# Substitutions in a nanobody against a sarcosine oxidase gamma subunit

Our target was a Jannaschia protein of the sarcosine oxidase gamma subunit family.

Target sequence: MSEITRVTDLGMITLRGDLATLSGAVEAATGCDAPDTRMMTASGDFRCLWMSPDELLVTCRRDDASELARRLSAALSDGFATVAEVTDARAVFDVSGPHRAAALAKLMPVDFAALAEAEVRRTRLAQVAAACWDEGDRYRVVCFRSVQDYVEAALRNAARGPFPAAFRA

Starting nanobody, numbered sequentially along the chain: QVQLVETGGGLVQPGGSLKLSCAASGSISSIYVMGWYRQAPGKQRELVATMFNSGITSSEDSVKGRFTISRDNAKNTVYLQMNSLKPEDTAVYYCNAILLSEYGTEYWGQGTQVTVSS

Predicted complex (target, then binder):
């Protein structure tokens, strides 16, 4: 049986604008390199995730998020970028256990067997938008806070067996 | 692109009422949920109330029974009726819309100030 855990210690900042410009500011503030399309980069506790052709998501420790958002806003103040701390505007879940890929595959159009180590998939989860990526021993799923109850229920239902033996954990 | 315009904020005494409006315009056909968030100085932006396309609504415990979200489908507008206002409700109130697109795009309004004081 897969296990669903609500993550409450993750800080999150969304950035919208020209990706090269955004990535420069993120690298200066966090050390994360610019991510390629549908990929993430990391530096210590920081992650920089490609979310769309004009959007990055930066994750960090919850306690670092407000200061990081302030620094990024200052660095990008020339008027073409949007920076927002979304720590409490998102919900985050970890999906763990040997059947985690099979559970998520019930809900997301993602080939988890082919998912690259640093790959980020922003697509639908059942009827709503979400993103997922691999954290090694678990997959991490982020969704908008307004749909958190729907996503949690969907994840917990999908975590129930049975699972084909061919799915990766 | 989607534009969200909030109106209806202002100064009100404790116990008073305000009705906020958020009008959505632009490429709005894929909006499947709209909602209200608020942010007091030095605090995180927090969810207040949500309206799904289905008509299902929810509100956070701190405002349950006092705030009601509603909509006018013909105008693509959601409202937040705020009753029994308290000084703790003082914040900038932001409208939020989420589009069901390939990337799941989120839009914010510029916010409207609500101040509750004597």
């Amino acid at each position: 049986m897969s296990e669903i855990t609500r993550v409450t210690d993750l800080g999150m900042i969304t950035l919208r604008g020209d990706l090269a410009t955004l990535s420069g500011a993120v690298e200066a503030a966090t050390g994360c390199d610019a991510p390629d399309t549908r990929m993430m980069t990391a530096s210590g506790d920081f992650r920089c995730l490609w979310m769309s052709p004009d959007e990055l998501l930066v994750t960090c420790r919850r306690d670092d998020a407000s200061e990081l958002a302030r620094r990024l806003s200052a660095a990008l103040s020339d008027g073409f970028a949007t920076v927002a701390e979304v720590t409490d505007a998102r919900a985050v879940f970890d999906v763990s256990g040997p059947h985690r890929a099979a559970a998520l595959a019930k809900l997301m159009p993602v080939d988890f067997a082919a998912l690259a180590e640093a790959e980020v998939r922003r697509t639908r989860l059942a009827q709503v938008a979400a993103a997922c990526w691999d954290e090694g021993d678990r997959y991490r799923v982020v969704c908008f806070r307004s749909v958190q109850d729907y996503v949690e229920a969907a994840l917990r239902n999908a975590a129930r067996g049975p699972f084909p033996a061919a799915f990766r954990a | 692109q989607v534009q969200l315009v909030e109106t209806g904020g202002g100064l009100v005494q404790p116990g008073g009422s305000l009705k906020l409006s958020c009008a959505a315009s632009g490429s709005i056909s894929s909006i499947y949920v709209m909602g209200w968030y608020r942010q007091a100085p030095g605090k995180q932006r927090e969810l207040v109330a949500t309206m799904f396309n289905s008509g299902i609504t929810s509100s956070e415990d701190s405002v349950k029974g006092r705030f009601t979200i509603s909509r006018d489908n013909a105008k693509n507008t959601v409202y937040l009726q705020m009753n029994s206002l308290k000084p703790e409700d003082t914040a900038v109130y932001y409208c939020n819309a989420i589009l069901l697109s390939e990337y799941g795009t989120e839009y914010w309004g510029q916010g409207t100030q609500v101040t509750v004081s004597s």

Every structure and every change in binding described here was computed, and none was measured.

Trial 1. The binder bearing E102Q was predicted to stick to the target about as well as the starting design, which remained our template, the best design so far. Both the glutamate and the glutamine at this CDR3 position only grazed target R122 and T123. Despite the nearby arginine, the negative charge seemed to contribute little.

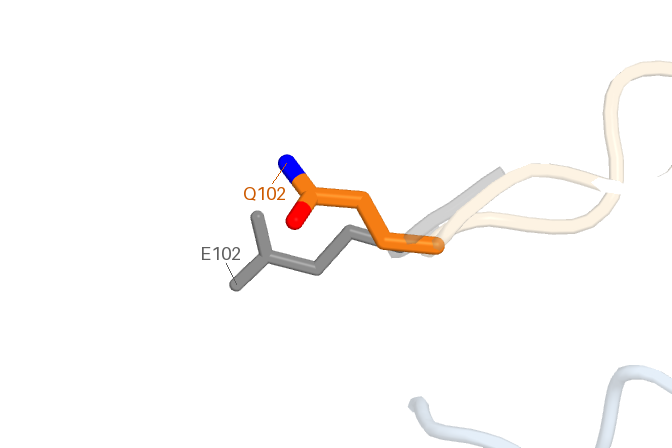
E102Q is shown with the old side chain gray and the new one orange; target residues, blue in close-ups, are too distant to appear here. Throughout, dashed lines are the polar contacts of just the one model drawn; some don't hold up in repeat predictions, and the text doesn't count them.

Trial 2. Grafting I98K onto the template loosened its predicted grip on the target. In CDR3, I98 had rested against the ring of target F144, whereas the lysine variant could not be placed with confidence. I would infer that a long, charged side chain was a poor substitute at this hydrophobic contact.

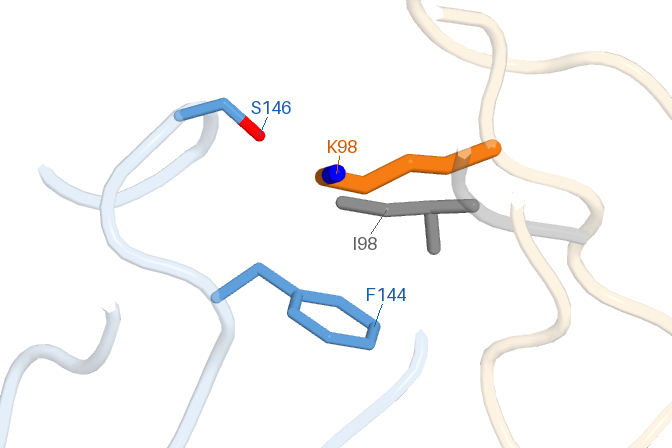
I98K is shown beside target F144 and S146.

Trial 3. V33A yielded a binder expected to grip the target less firmly than the template did. V33, in CDR1, had only brushed target S146, and the alanine variant gave no reliable bound arrangement. So light a contact hardly explained the loss, although the valine's bulk may have helped support the binding surface.

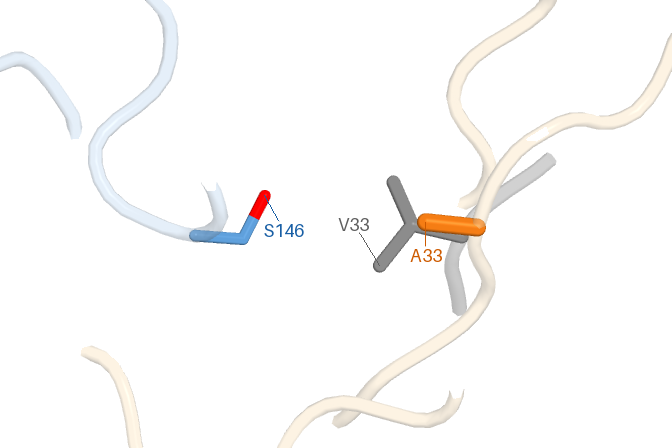
V33A is shown beside target S146.

Trial 4. Introducing E106Y into the template lowered its predicted affinity. E106, in CDR3, had done two jobs, forming a salt bridge with target R90 and lying against target F144. The variant's position on the target was uncertain. Tyrosine could in principle pack with a phenylalanine, but its added bulk and missing charge probably suited this spot poorly.

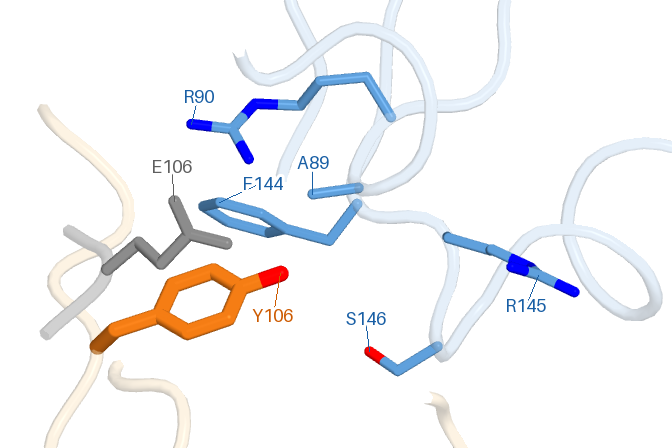
E106Y is shown with target A89, R90, F144, R145 and S146.

Trial 5. L100E produced tighter modelled binding than the template, and we carried it forward. The CDR3 leucine had made only glancing contact with target Q127, and the glutamate found no consistent partner, so the contacts did not explain the gain. Possibly a polar side chain was more comfortable where the leucine had little to pack against.

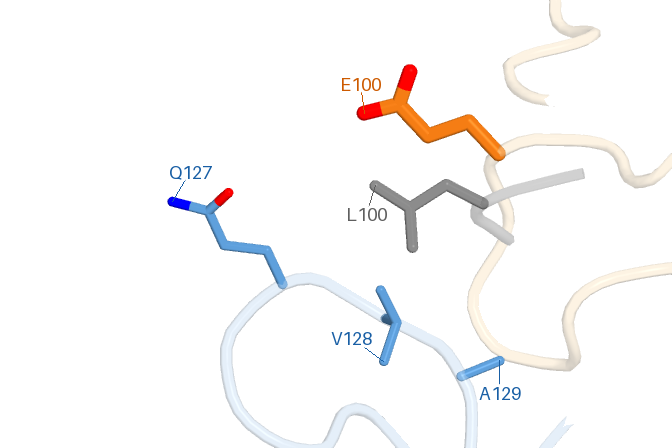
L100E is shown near target Q127, V128 and A129.

Trial 6. The binder bearing Y103L was predicted to stick less well than the template. In CDR3, Y103 had lain against target S52, P53 and R122, with a hydrogen bond from its backbone to that arginine. Leucine kept both interactions with R122 but lost the other two residues. The backbone bond was apparently not enough without the broad surface that tyrosine offered.

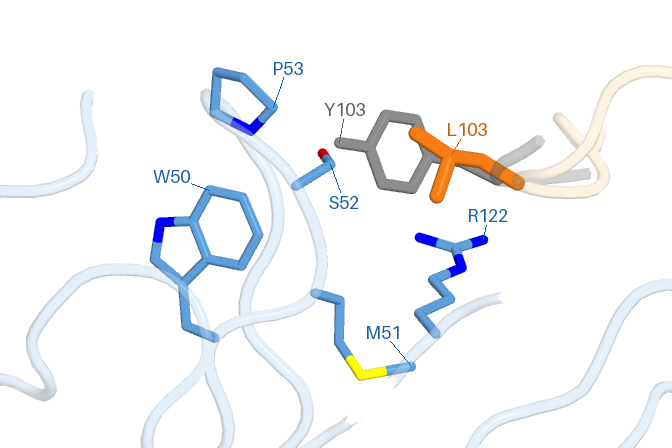
Y103L is shown with target W50, M51, S52, P53 and R122.

Trial 7. Grafting T50S onto the template improved its predicted grip, and this variant became the template. The CDR2 threonine had scarcely reached target S146, while serine nestled against it and hydrogen-bonded to its backbone. Removing a methyl group may have let the hydroxyl approach more closely. Elsewhere, binder Y32 gained a hydrogen bond to the backbone of target A129, and binder V33 and Q44 gained packing with target V147 and E85, respectively. Binder W108 lost its contact with target A89. The benefit may therefore have included a wider settling of the interface.

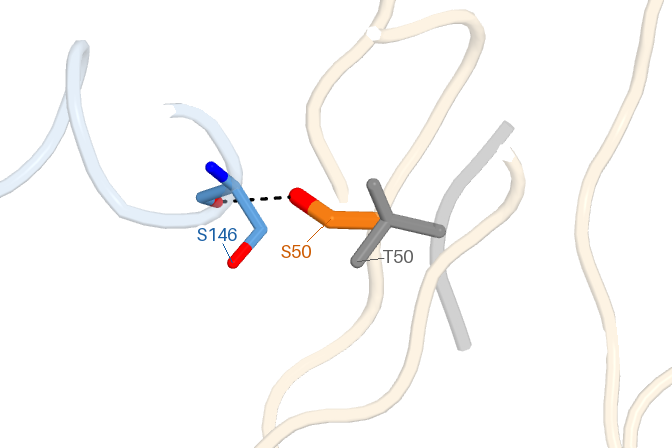
T50S is shown beside target S146.

Trial 8. V33S yielded a binder computed to grip far less firmly than the template. By now binder V33 sat against target V147, and with serine there was no dependable model of the complex. Alanine and serine had both fared worse here, which suggested a need for valine's branched, nonpolar bulk.

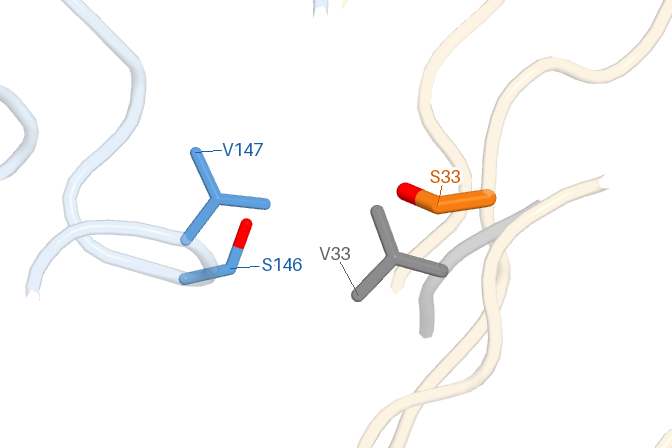
V33S is shown with target S146 and V147.

Trial 9. Introducing I98F into the template sharply lowered its expected affinity. The isoleucine had packed with target F144, and the phenylalanine variant could not be positioned reliably. You might imagine two aromatic rings pairing well. Taken with the lysine result, however, this suggested that isoleucine's compact shape mattered alongside its hydrophobicity.

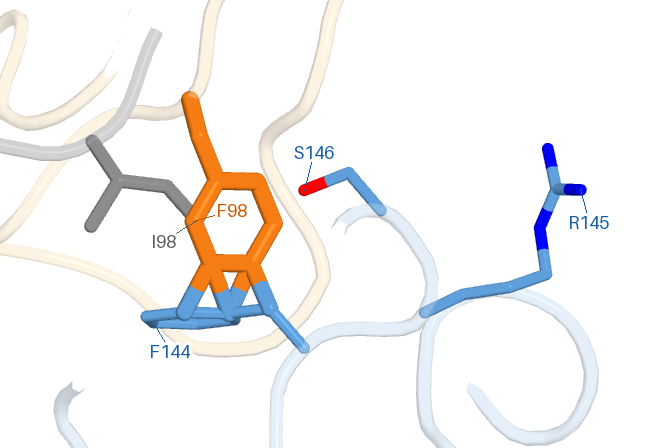
I98F is shown with target F144, R145 and S146.

Trial 10. Y103W produced much looser predicted binding than the template. The tyrosine had fitted against target W50, S52, P53 and R122, keeping its backbone hydrogen bond to R122. With tryptophan, the way the binder sat became uncertain. Since a smaller aliphatic side chain and a larger aromatic one had both lost ground, the site seemed to prefer tyrosine's particular size and shape.

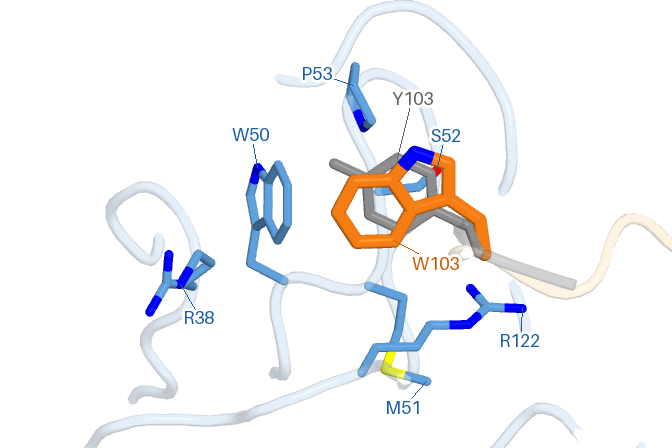
Y103W is shown among target R38, W50, M51, S52, P53 and R122.

Trial 11. The binder bearing E106D was predicted to stick far less well than the template. Yet aspartate kept both the salt bridge with target R90 and the packing with target F144, and binder G104 even gained a backbone hydrogen bond to target R122. These contacts did not account for the drop. Perhaps the shorter side chain reached its partners only with strain.

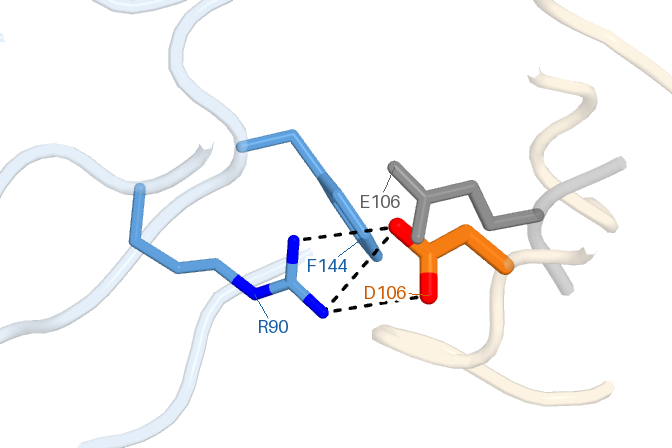
E106D is shown with target R90 and F144.

Trial 12. Grafting F52M onto the template improved its modelled grip, so we kept the substitution. The CDR2 phenylalanine had touched target V128, V147 and Y150, and methionine retained the latter two. Binder V33 gained packing with target S146, while binder E60 lost a hydrogen bond to target Q148. My reading is that a flexible, still hydrophobic side chain let this region fit better, even though some contacts were given up.

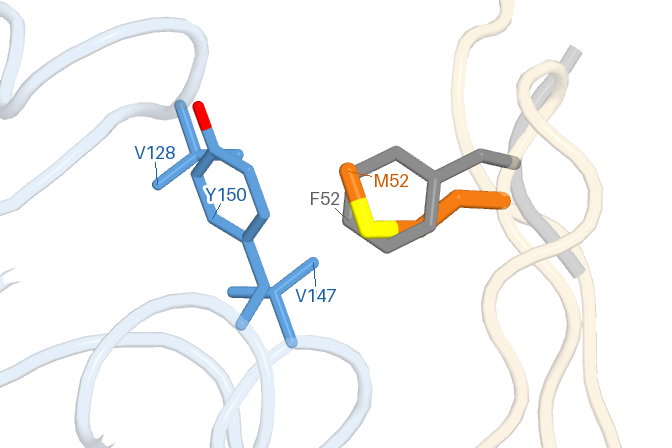
F52M is shown with target V128, V147 and Y150.

Trial 13. S58T yielded a binder expected to grip about as firmly as the template, which stayed as it was. Both side chains at this CDR2 position touched target D149 and hydrogen-bonded to it. Threonine also leaned on target Q148, without evident benefit. Either small hydroxyl residue seemed able to do the job.

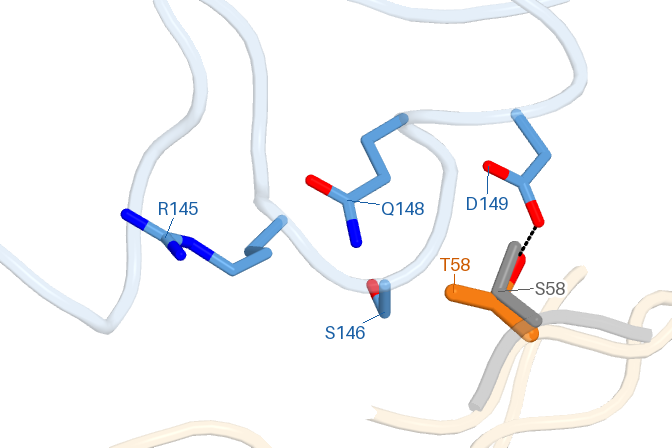
S58T is shown with target R145, S146, Q148 and D149.

Trial 14. Introducing M52R into the template greatly lowered its predicted affinity. Methionine had packed against target V147 and Y150, but arginine only skimmed Y150, and the binder shifted. Binder V33 came away from target S146 and V147, and binder Y37 lost its hydrogen bond to the backbone of target S146. This largely nonpolar patch probably could not accommodate the charge, and neighbouring contacts appeared to suffer with it.

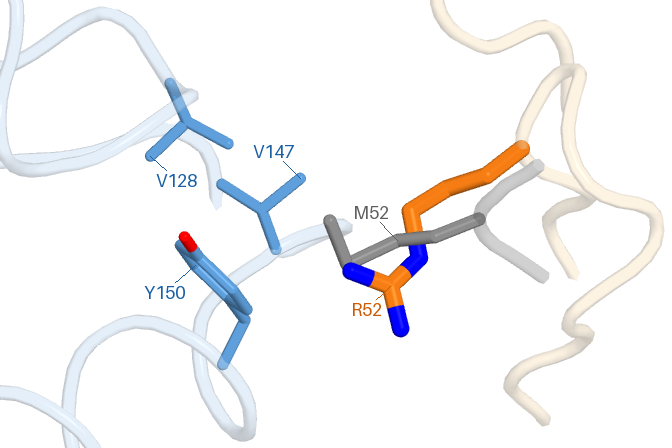
M52R is shown with target V128, V147 and Y150.

Trial 15. E106R produced far looser computed binding than the template. The glutamate had paired with target R90 and packed with target F144, while the arginine variant gave no trustworthy placement. Repulsion between the two arginines was a plausible cause. Together with tyrosine and aspartate, this suggested that the position needed both glutamate's charge and its reach.

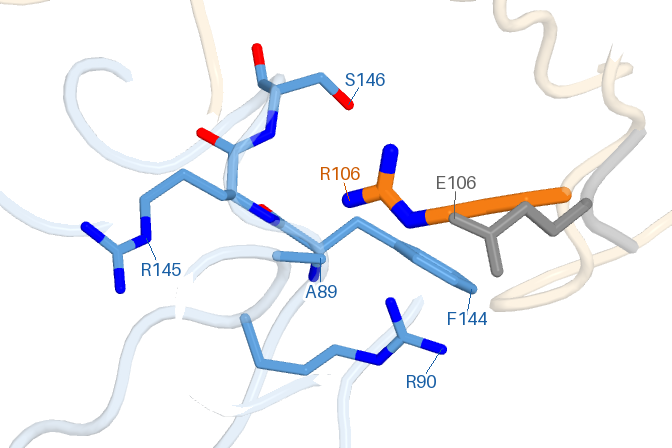
E106R is shown laid onto the earlier design's pose, with target A89, R90, F144, R145 and S146.

The best design overall carried T50S+F52M+L100E. It was predicted to bind far better than the starting nanobody, and its interface was modelled with confidence. In that complex, binder E100 formed a salt bridge with target R124. This offered a possible reason for the benefit of L100E, although the bridge had not been a steady contact when the substitution was first made.

Final sequence: QVQLVETGGGLVQPGGSLKLSCAASGSISSIYVMGWYRQAPGKQRELVASMMNSGITSSEDSVKGRFTISRDNAKNTVYLQMNSLKPEDTAVYYCNAILESEYGTEYWGQGTQVTVSS

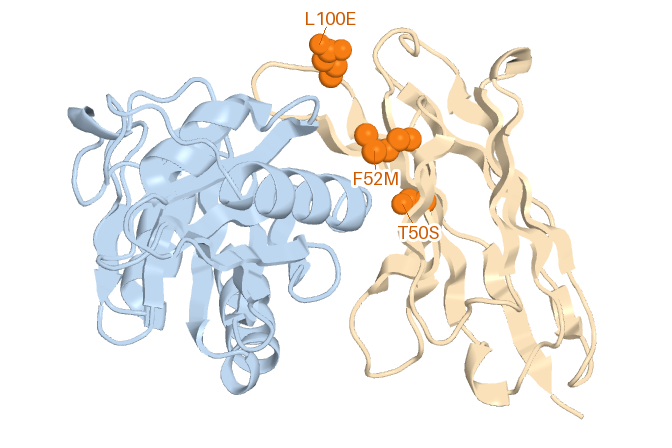
The whole final complex is shown with the target pale blue, the binder pale orange and the side chains that differ from the start as orange spheres.

So what did this target want from a binder? Around target F144 and R90, the predictions favored a compact, hydrophobic isoleucine at binder position 98 and a full-length glutamate at 106. They also favored tyrosine at 103, against target W50, S52, P53 and R122, and glutamate over leucine at 100, within reach of target R124.

Along the target's stretch from S146 to Y150, they favored valine at binder position 33, a small hydrogen-bonding serine at 50 and a flexible, nonpolar methionine at 52. Serine or threonine served at 58. Binder Y32, Y37, Q44, L47 and I56 completed the modelled interface, but their preferences went untested.

The predictions argued against positive charge at binder positions 52, 98 and 106, larger aromatic side chains at 98, 103 and 106, and smaller side chains at 33, 103 and 106. At those positions they favored a close match in size and shape as well as in chemistry.